Biochemist: The target is a DUF1857-domain-containing protein from the Leotiomyceta fungi, possibly just one domain of it, and the design is an 80-residue minibinder.

Target: MVTFNFAYTAPINPPGASPVLTPAQVWTGLQYKVRRAEKFVPVITACEVISEELPASRADGQHVITRRATFAEGAGPKGGGTIVEVCRLYAPCRIDFGQEDGTTVGNYVSVGLAGELMMTYVFEWRVEGVVEGSERARELEGGYVKMAKMAVEGSIDTIRKIVKGEIAMD

Starting binder: GEEIYLTEEERFELIEDLRRRIFEALDNPENASEASRFLLEIAREYLDIARRSIVEGGDSEELQEEIRKAVFRFLRMFIF

Structure prediction before any mutation:
Amino acid sequence: MVTFNFAYTAPINPPGASPVLTPAQVWTGLQYKVRRAEKFVPVITACEVISEELPASRADGQHVITRRATFAEGAGPKGGGTIVEVCRLYAPCRIDFGQEDGTTVGNYVSVGLAGELMMTYVFEWRVEGVVEGSERARELEGGYVKMAKMAVEGSIDTIRKIVKGEIAMD
Amino acid sequence: GEEIYLTEEERFELIEDLRRRIFEALDNPENASEASRFLLEIAREYLDIARRSIVEGGDSEELQEEIRKAVFRFLRMFIF
């Protein structure tokens, strides 16, 4: 078992961005992705909220959504498997995802030096069958960093399309 | 023909080619939904080859599982 730790940050409103996204719009979009991931990527064919615990219903005040994402035929270990994730929402700026194998991902919205909105994904990525320090491990890490870039930038792009009315939130 | 006979060396080459195709797809698209679509297309292409294959010293189902795992390592990242 090897664990890769990596992160990627992108500006939410780079020069020329239209419309300019607000923190509230970004937070709403990230919450929608938790509930309806199939609206964001074609490899996910269904997303089902299994349970939701609101802050008022928990002694620790946490907002917890457990969801099941179903992958398209040809994806996943059995050609159409599901993944269950426990999502912890820290309004207005943070979502932590946890999977069964101990893999975790964080989605963070922050403010840069000049006041610009930034989105960061942080990964604790667990992989079996790879020797630490090997060329295979370095190759995988390189691929994961590229994927992190696309995941962050893709989420921002989709949220912008939703705000433009190009993707419906239903 | 309709069946593809794969030696051990050709199996290895197929998986290495799959890896190259995956990284090419990772370099291409502007957003995560397009990247995931390309990866799914690649997975289906290589699964079709594996399903039509008679694998020397092995099993077509094992080759299919290897392909699924190689692609899923990356596809899984898009659900966050």

What is the site like?

Structural biologist: It combines strands, helices and loops. The target offers nonpolar side chains such as Phe71, Trp125 and Met147, alongside charged ones such as Glu85, Asp101 and Arg136. All structures and binding effects here are computed, and only experiments could confirm them. Each mutant of the binder is compared with the reference, the best design so far.

Biochemist: What does Phe72→Lys/Phe80→Tyr do?

Structural biologist: Phe72 lies against target Phe71, Gly76, Pro77 and Ile83. The terminal Phe80 nestles among target Glu85, Phe97, Gln99, Val105 and Trp125. The pair is predicted to destabilize the complex greatly, leaving no reliable placement. A charge on a nonpolar patch or an extra hydroxyl in a pocket could be responsible.

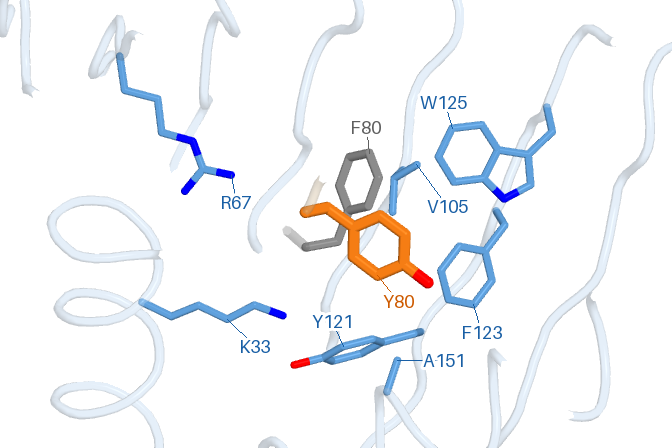
Phe80→Tyr near target Tyr121, Phe123 and Trp125, with the old side chain gray, the new one orange and target residues blue. Dashes in these pictures mark polar contacts in a single prediction; only those that persist from model to model count as bonds in the text.

Biochemist: And Phe23→Met/Ser33→Gly?

Structural biologist: Phe23, in helix 1, rests on target Glu139 and Gly143, while Ser33 only grazes the target around Val41. Predicted binding is sharply reduced, and the binder's position becomes uncertain. Methionine may cover that surface less well than a ring, and glycine may loosen helix 2.

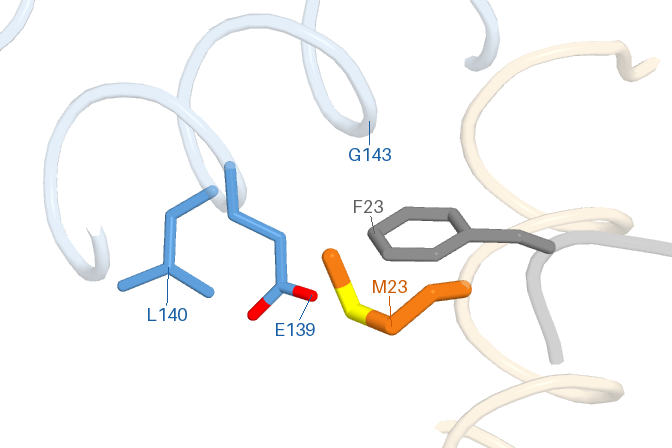
Phe23→Met, overlaid on the reference pose, beside target Glu139, Leu140 and Gly143.

Biochemist: What about Arg73→Lys?

Structural biologist: Arg73, in helix 3, sits near the like charge of target Arg136. Predicted binding falls steeply, with no dependable arrangement. Lysine keeps the charge, and the starting contacts don't explain the loss.

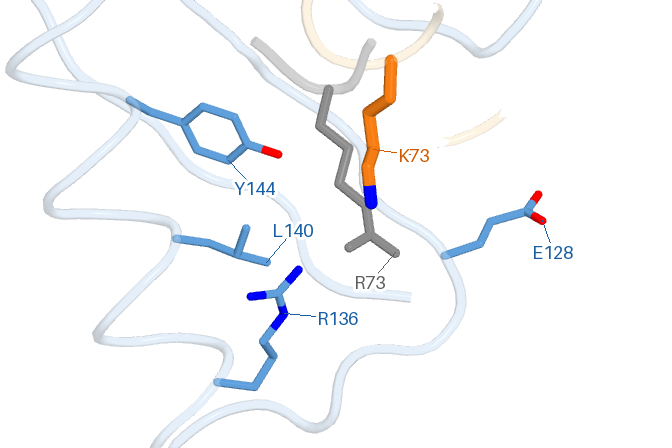
Arg73→Lys near target Glu128, Arg136 and Tyr144.

Biochemist: How does Phe23→Pro/Phe74→Tyr fare?

Structural biologist: Both rings meet target Gly143, and Phe74 also touches target Tyr144 and Met147. This is predicted to destabilize the complex severely, and no clear binding mode emerges. Proline probably disrupts helix 1, and tyrosine's hydroxyl may lack a partner.

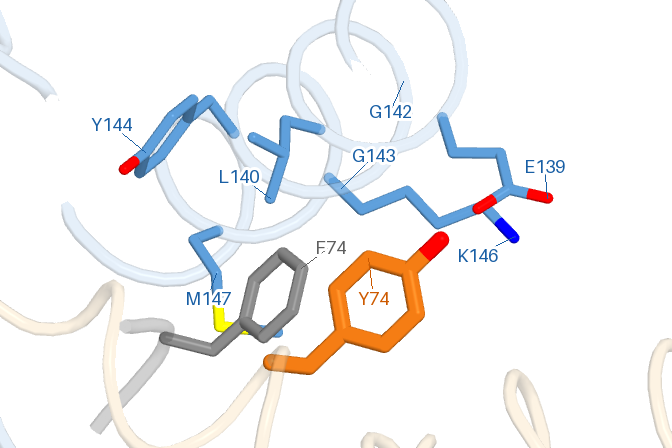
Phe74→Tyr beside target Gly143, Tyr144 and Met147.

Biochemist: Take Ala32→Ile/Ile79→Asp.

Structural biologist: Ala32 skims target Val41 and Met150. Ile79 fits against target Ile44, Phe71, Ile83 and Glu85. Predicted binding is reduced, and the docking is unresolved. Burying a carboxylate among nonpolar groups and near a glutamate seems costly, though the added bulk at 32 could contribute.

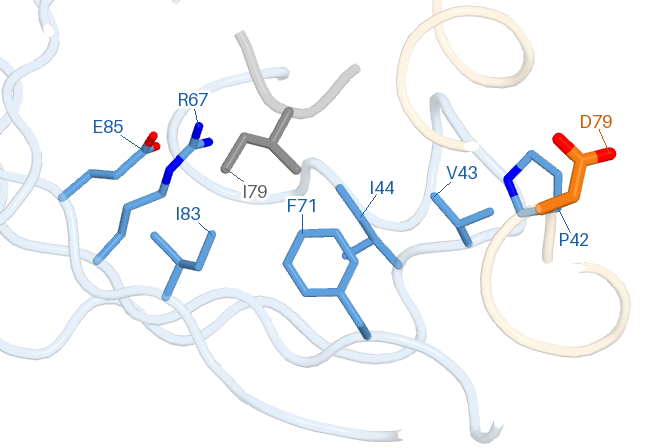
Ile79→Asp, superimposed on the reference pose, among target Ile44, Phe71, Ile83 and Glu85.

Biochemist: What happens with Phe23→Asn/Leu26→Met?

Structural biologist: Leu26 lies a turn beyond Phe23 on the same target helix, contacting Gly143, Lys146, Met147 and Met150. The complex is predicted to be far less stable, with no trustworthy geometry. Helix 1 may need the broad nonpolar face of Phe23, but none of these mutants changes that residue alone.

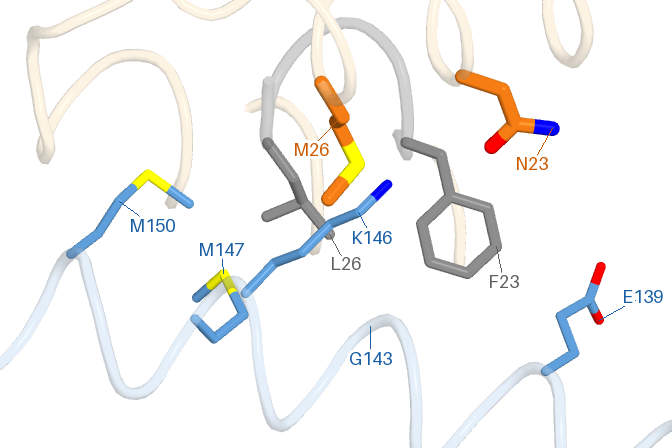
Phe23→Asn/Leu26→Met, placed on the reference pose, along target Glu139, Gly143, Met147 and Met150.

Biochemist: And Asp27→Tyr/Phe80→Trp?

Structural biologist: Asp27 forms a salt bridge with target Lys146. Phe80, besides filling its pocket, hydrogen-bonds through its backbone to target Lys33 and Tyr121. Predicted binding is greatly reduced, and the binder finds no definite seat. Tyrosine cannot keep the ion pair, and tryptophan may be too large.

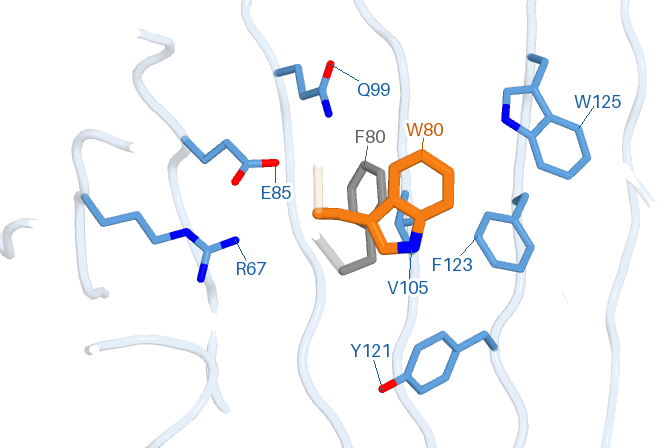
Phe80→Trp among target Glu85, Val105, Tyr121 and Trp125.

Biochemist: What does Leu75→Phe do?

Structural biologist: Binder Leu75 touches Val43 and Ala75 in the target's loops. This single mutation is predicted to destabilize the complex strongly, leaving its structure in doubt. A larger, rigid ring probably doesn't fit there.

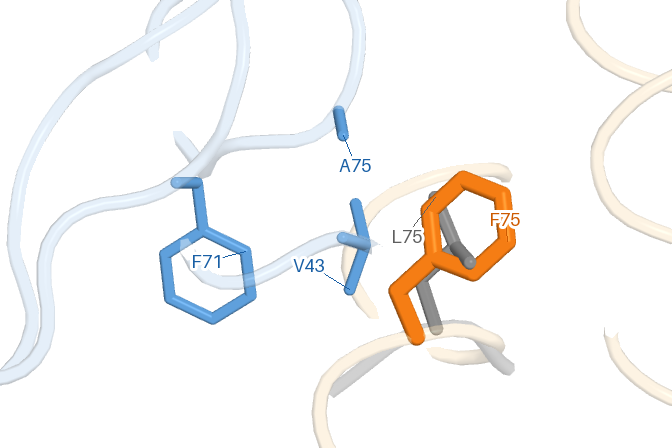
Leu75→Phe near target Val43, Phe71 and Ala75.

Biochemist: How about Arg44→Ala/Glu65→Phe?

Structural biologist: Arg44 hydrogen-bonds to the backbone of target Glu73, and Glu65 just brushes target Pro77. Predicted binding drops a long way, without a credible pose. Losing the hydrogen bond or putting a ring at the interface's edge might explain it.

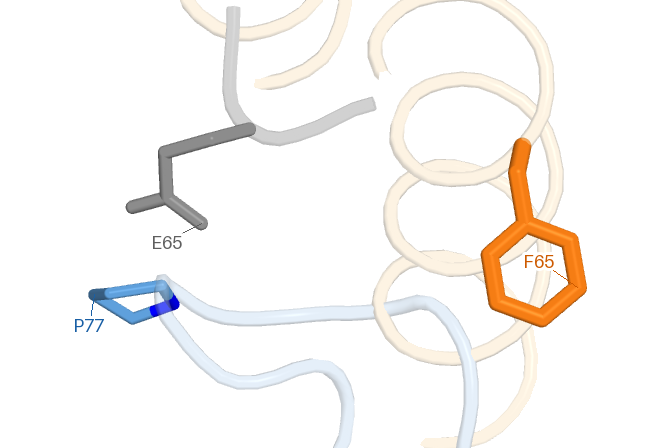
Glu65→Phe, overlaid on the reference pose, next to target Pro77.

Biochemist: And Phe23→Pro/Phe80→Leu?

Structural biologist: These replace the ring on target Glu139 and Gly143 and the ring beside target Phe97 and Trp125. Again predicted binding is much reduced and the placement uncertain. Proline in the helix could be enough, so this says little about leucine.

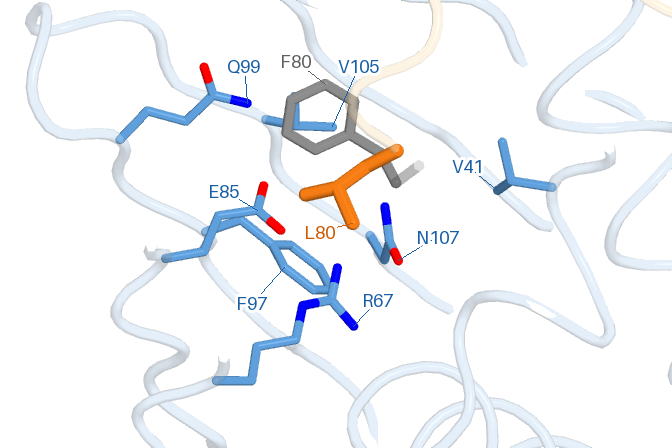
Phe80→Leu near target Glu85, Phe97 and Val105.

Biochemist: What about Phe80→His?

Structural biologist: Phe80 lies against target Glu85 but its ring cannot hydrogen-bond to it. The mutation is predicted to stabilize the complex, and this mutant becomes the reference. His80 hydrogen-bonds to Glu85 and still contacts target Phe97, Val105 and Trp125, while its backbone now bonds to target Asn107 and Tyr121. A compact polar ring apparently suits this partly polar pocket.

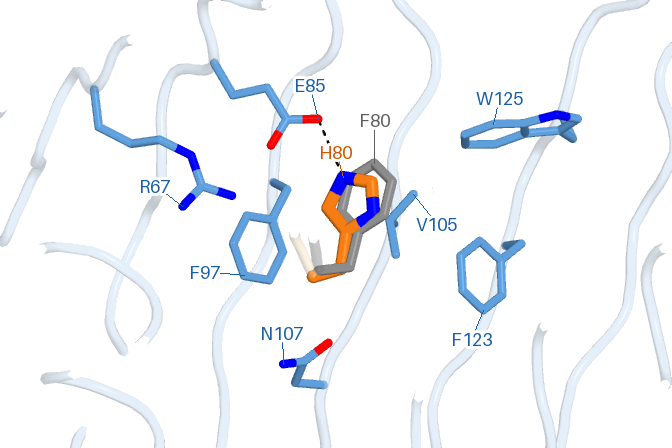
Phe80→His among target Glu85, Phe97, Asn107 and Trp125.

Biochemist: What does Pro29→Ala/Ile49→Val do?

Structural biologist: In this reference, the loop residue Pro29 only grazes target Met150, and Ile49 in helix 2 has no persistent target contact. Predicted binding is improved, so both are carried forward. The new residues touch no more than the old. Elsewhere, binder Arg73 gains a backbone hydrogen bond with target Tyr144, and binder Leu39 leaves target Met147. The contacts offer no clear explanation.

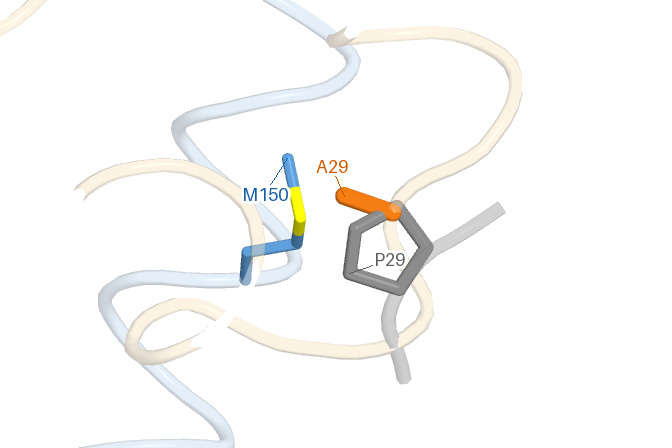
Pro29→Ala near target Met150.

Biochemist: And Arg19→Ala/Ala35→Ile?

Structural biologist: Arg19 presses against the like-charged target Arg136, and Ala35 touches target Met150. The pair is predicted to stabilize the complex and joins the reference. Ala19 hardly reaches Arg136, which now forms a salt bridge with binder Glu16, and Ile35 spans target Met147 and Met150. Binder Arg73 also moves away from Arg136, losing its bond to Tyr144. Less repulsion and fuller packing are both plausible, but their shares are unknown.

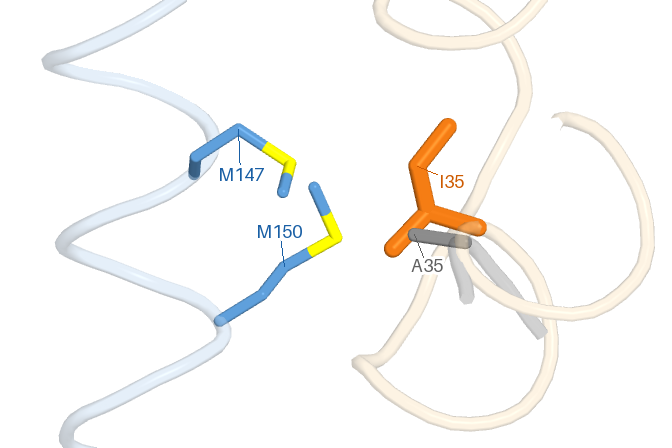
Ala35→Ile beside target Met147 and Met150.

Biochemist: How does Arg76→Tyr/Phe78→Trp fare?

Structural biologist: Arg76 forms a salt bridge with target Asp101 and hydrogen bonds to target Gln99 and the Arg126 backbone. Phe78 sits among target Val41, Met147, Met150 and Ala151. Predicted binding is reduced by a wide margin. Tyr76 lies against target Phe71, Pro77, Ile83 and Trp125 but loses all those polar links. Trp78 keeps its neighbors and adds a hydrogen bond to the Met147 backbone, while binder Asp27 loses its salt bridge. I suspect the missing arginine network, though tryptophan's bulk may also matter.

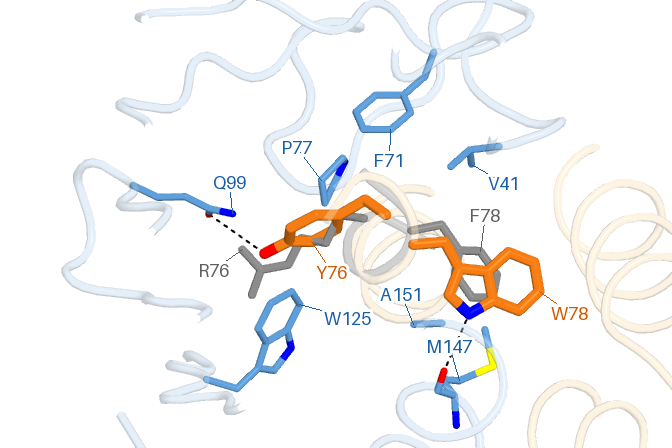
Arg76→Tyr/Phe78→Trp among target Val41, Phe71, Gln99, Trp125 and Met147.

Biochemist: What about Arg44→His?

Structural biologist: By now Arg44 makes only glancing contact with target Glu73. Predicted binding is essentially unchanged, and the reference stays. His44 hydrogen-bonds to the Glu73 backbone, but at this edge such a bond may be worth little more than one to water.

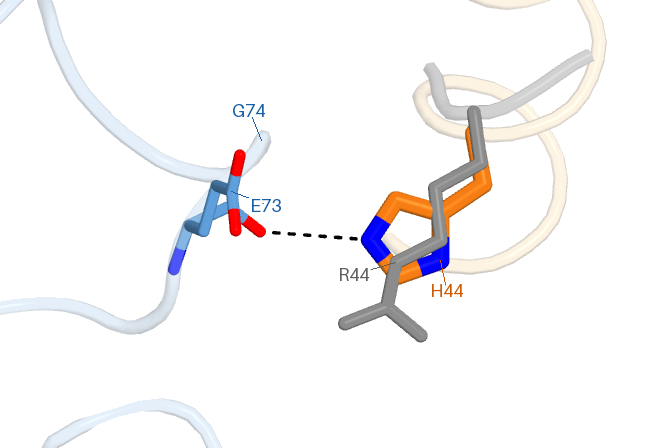
Arg44→His beside target Glu73 and Gly74.

Biochemist: And Glu16→Asp/Leu40→Asp?

Structural biologist: Glu16 pairs with target Arg136, and Leu40 covers target Val43 and Ala75. Together they are predicted to destabilize the complex heavily. Asp16 makes no lasting contact, probably because it is too short, and Asp40 scarcely meets the nonpolar patch. Either loss could matter.

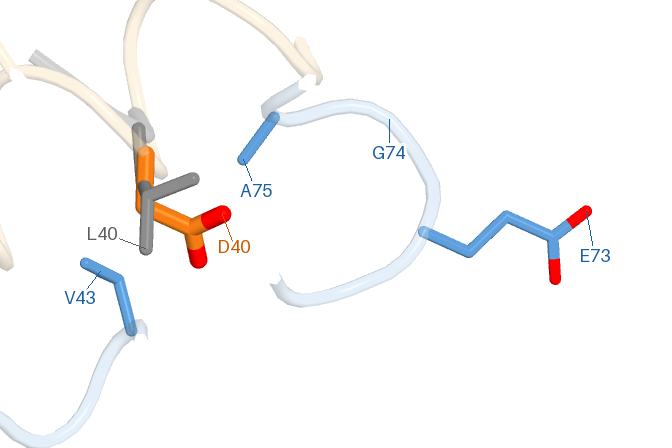
Leu40→Asp near target Val43 and Ala75.

Biochemist: What does Ile35→Val/Arg73→Leu do?

Structural biologist: Ile35 spans the two target methionines. Arg73 now lies along target Val127 and Tyr144, with a backbone hydrogen bond involving target Trp125. Predicted binding is reduced. Val35 reaches only Met150, and Leu73 keeps Val127 but trades its packing on Tyr144 for a backbone bond. Binder Glu16 loses its salt bridge, although binder Arg51 gains one with target Glu73. Shorter side chains may cover too little. Given the lysine result, arginine's flat, hydrogen-bonding tip could matter too.

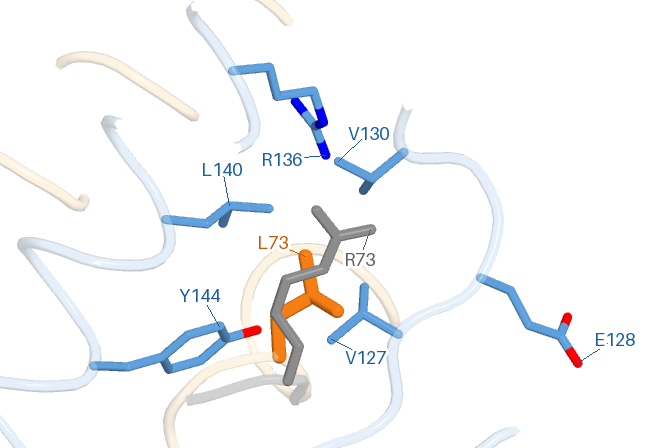
Arg73→Leu near target Val127, Arg136 and Tyr144.

Biochemist: And Leu47→Gln/Phe72→Met?

Structural biologist: Leu47 just brushes target Gly74, while Phe72 contacts target Phe71, Ala75, Gly76, Pro77 and Ile83. Predicted binding is about the same, so neither is kept. Gln47 hydrogen-bonds to the Ala75 backbone and touches Gly76. Met72 holds Phe71 and Ala75 and reaches target Gly80, but gives up the rest. Gains and losses may cancel, or both changes may simply be tolerated.

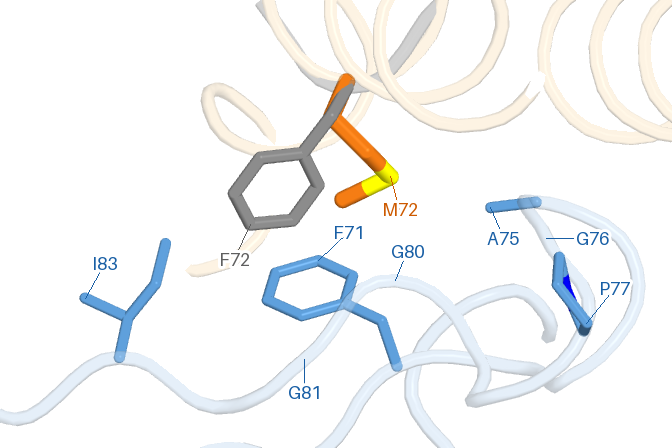
Phe72→Met among target Phe71, Ala75, Pro77 and Ile83.

Biochemist: Which design is best overall?

Structural biologist: The one carrying Arg19→Ala/Pro29→Ala/Ala35→Ile/Ile49→Val/Phe80→His. Its predicted binding is greatly improved over the start, and its interface is modelled with confidence.

Final binder: GEEIYLTEEERFELIEDLARRIFEALDNAENASEISRFLLEIAREYLDVARRSIVEGGDSEELQEEIRKAVFRFLRMFIH

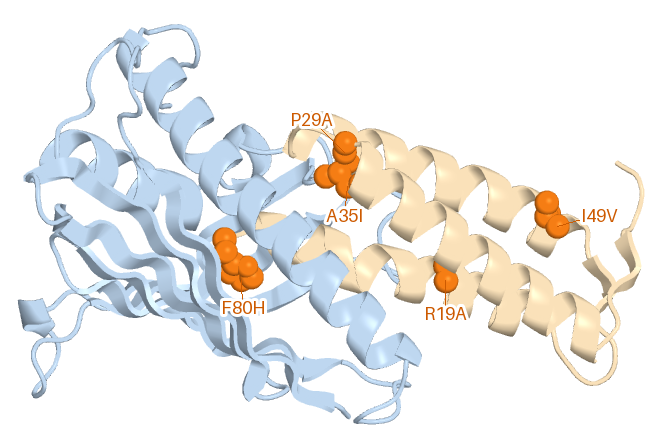
The whole final complex, with the target pale blue, the binder pale orange and side chains that differ from the start as orange spheres.

Biochemist: So what does this target want from a binder?

Structural biologist: The predictions favor an interface centered on the end of the binder's helix 3. Nonpolar Phe72, Phe74, Leu75, Met77, Phe78 and Ile79 supply the packing, though Met77 is never varied and methionine at 72 is tolerated alongside Gln47. Arginine is favored at 73, and at 76 facing target Asp101. At 80, a compact ring that hydrogen-bonds to target Glu85 does best.

Around that core, the predictions favor binder Phe23, Leu26 and Ile35 against the target helix bearing Met147, and Leu40 over target Val43. Binder Glu16 and Asp27 answer target Arg136 and Lys146, with a small neutral residue at 19. Binder position 44 accepts arginine or histidine.

They argue against charges on the nonpolar patches, proline in helix 1, a bulky ring at 75 and lysine at 73. Only the last two are isolated by single mutations, so the others remain inferences from pairs.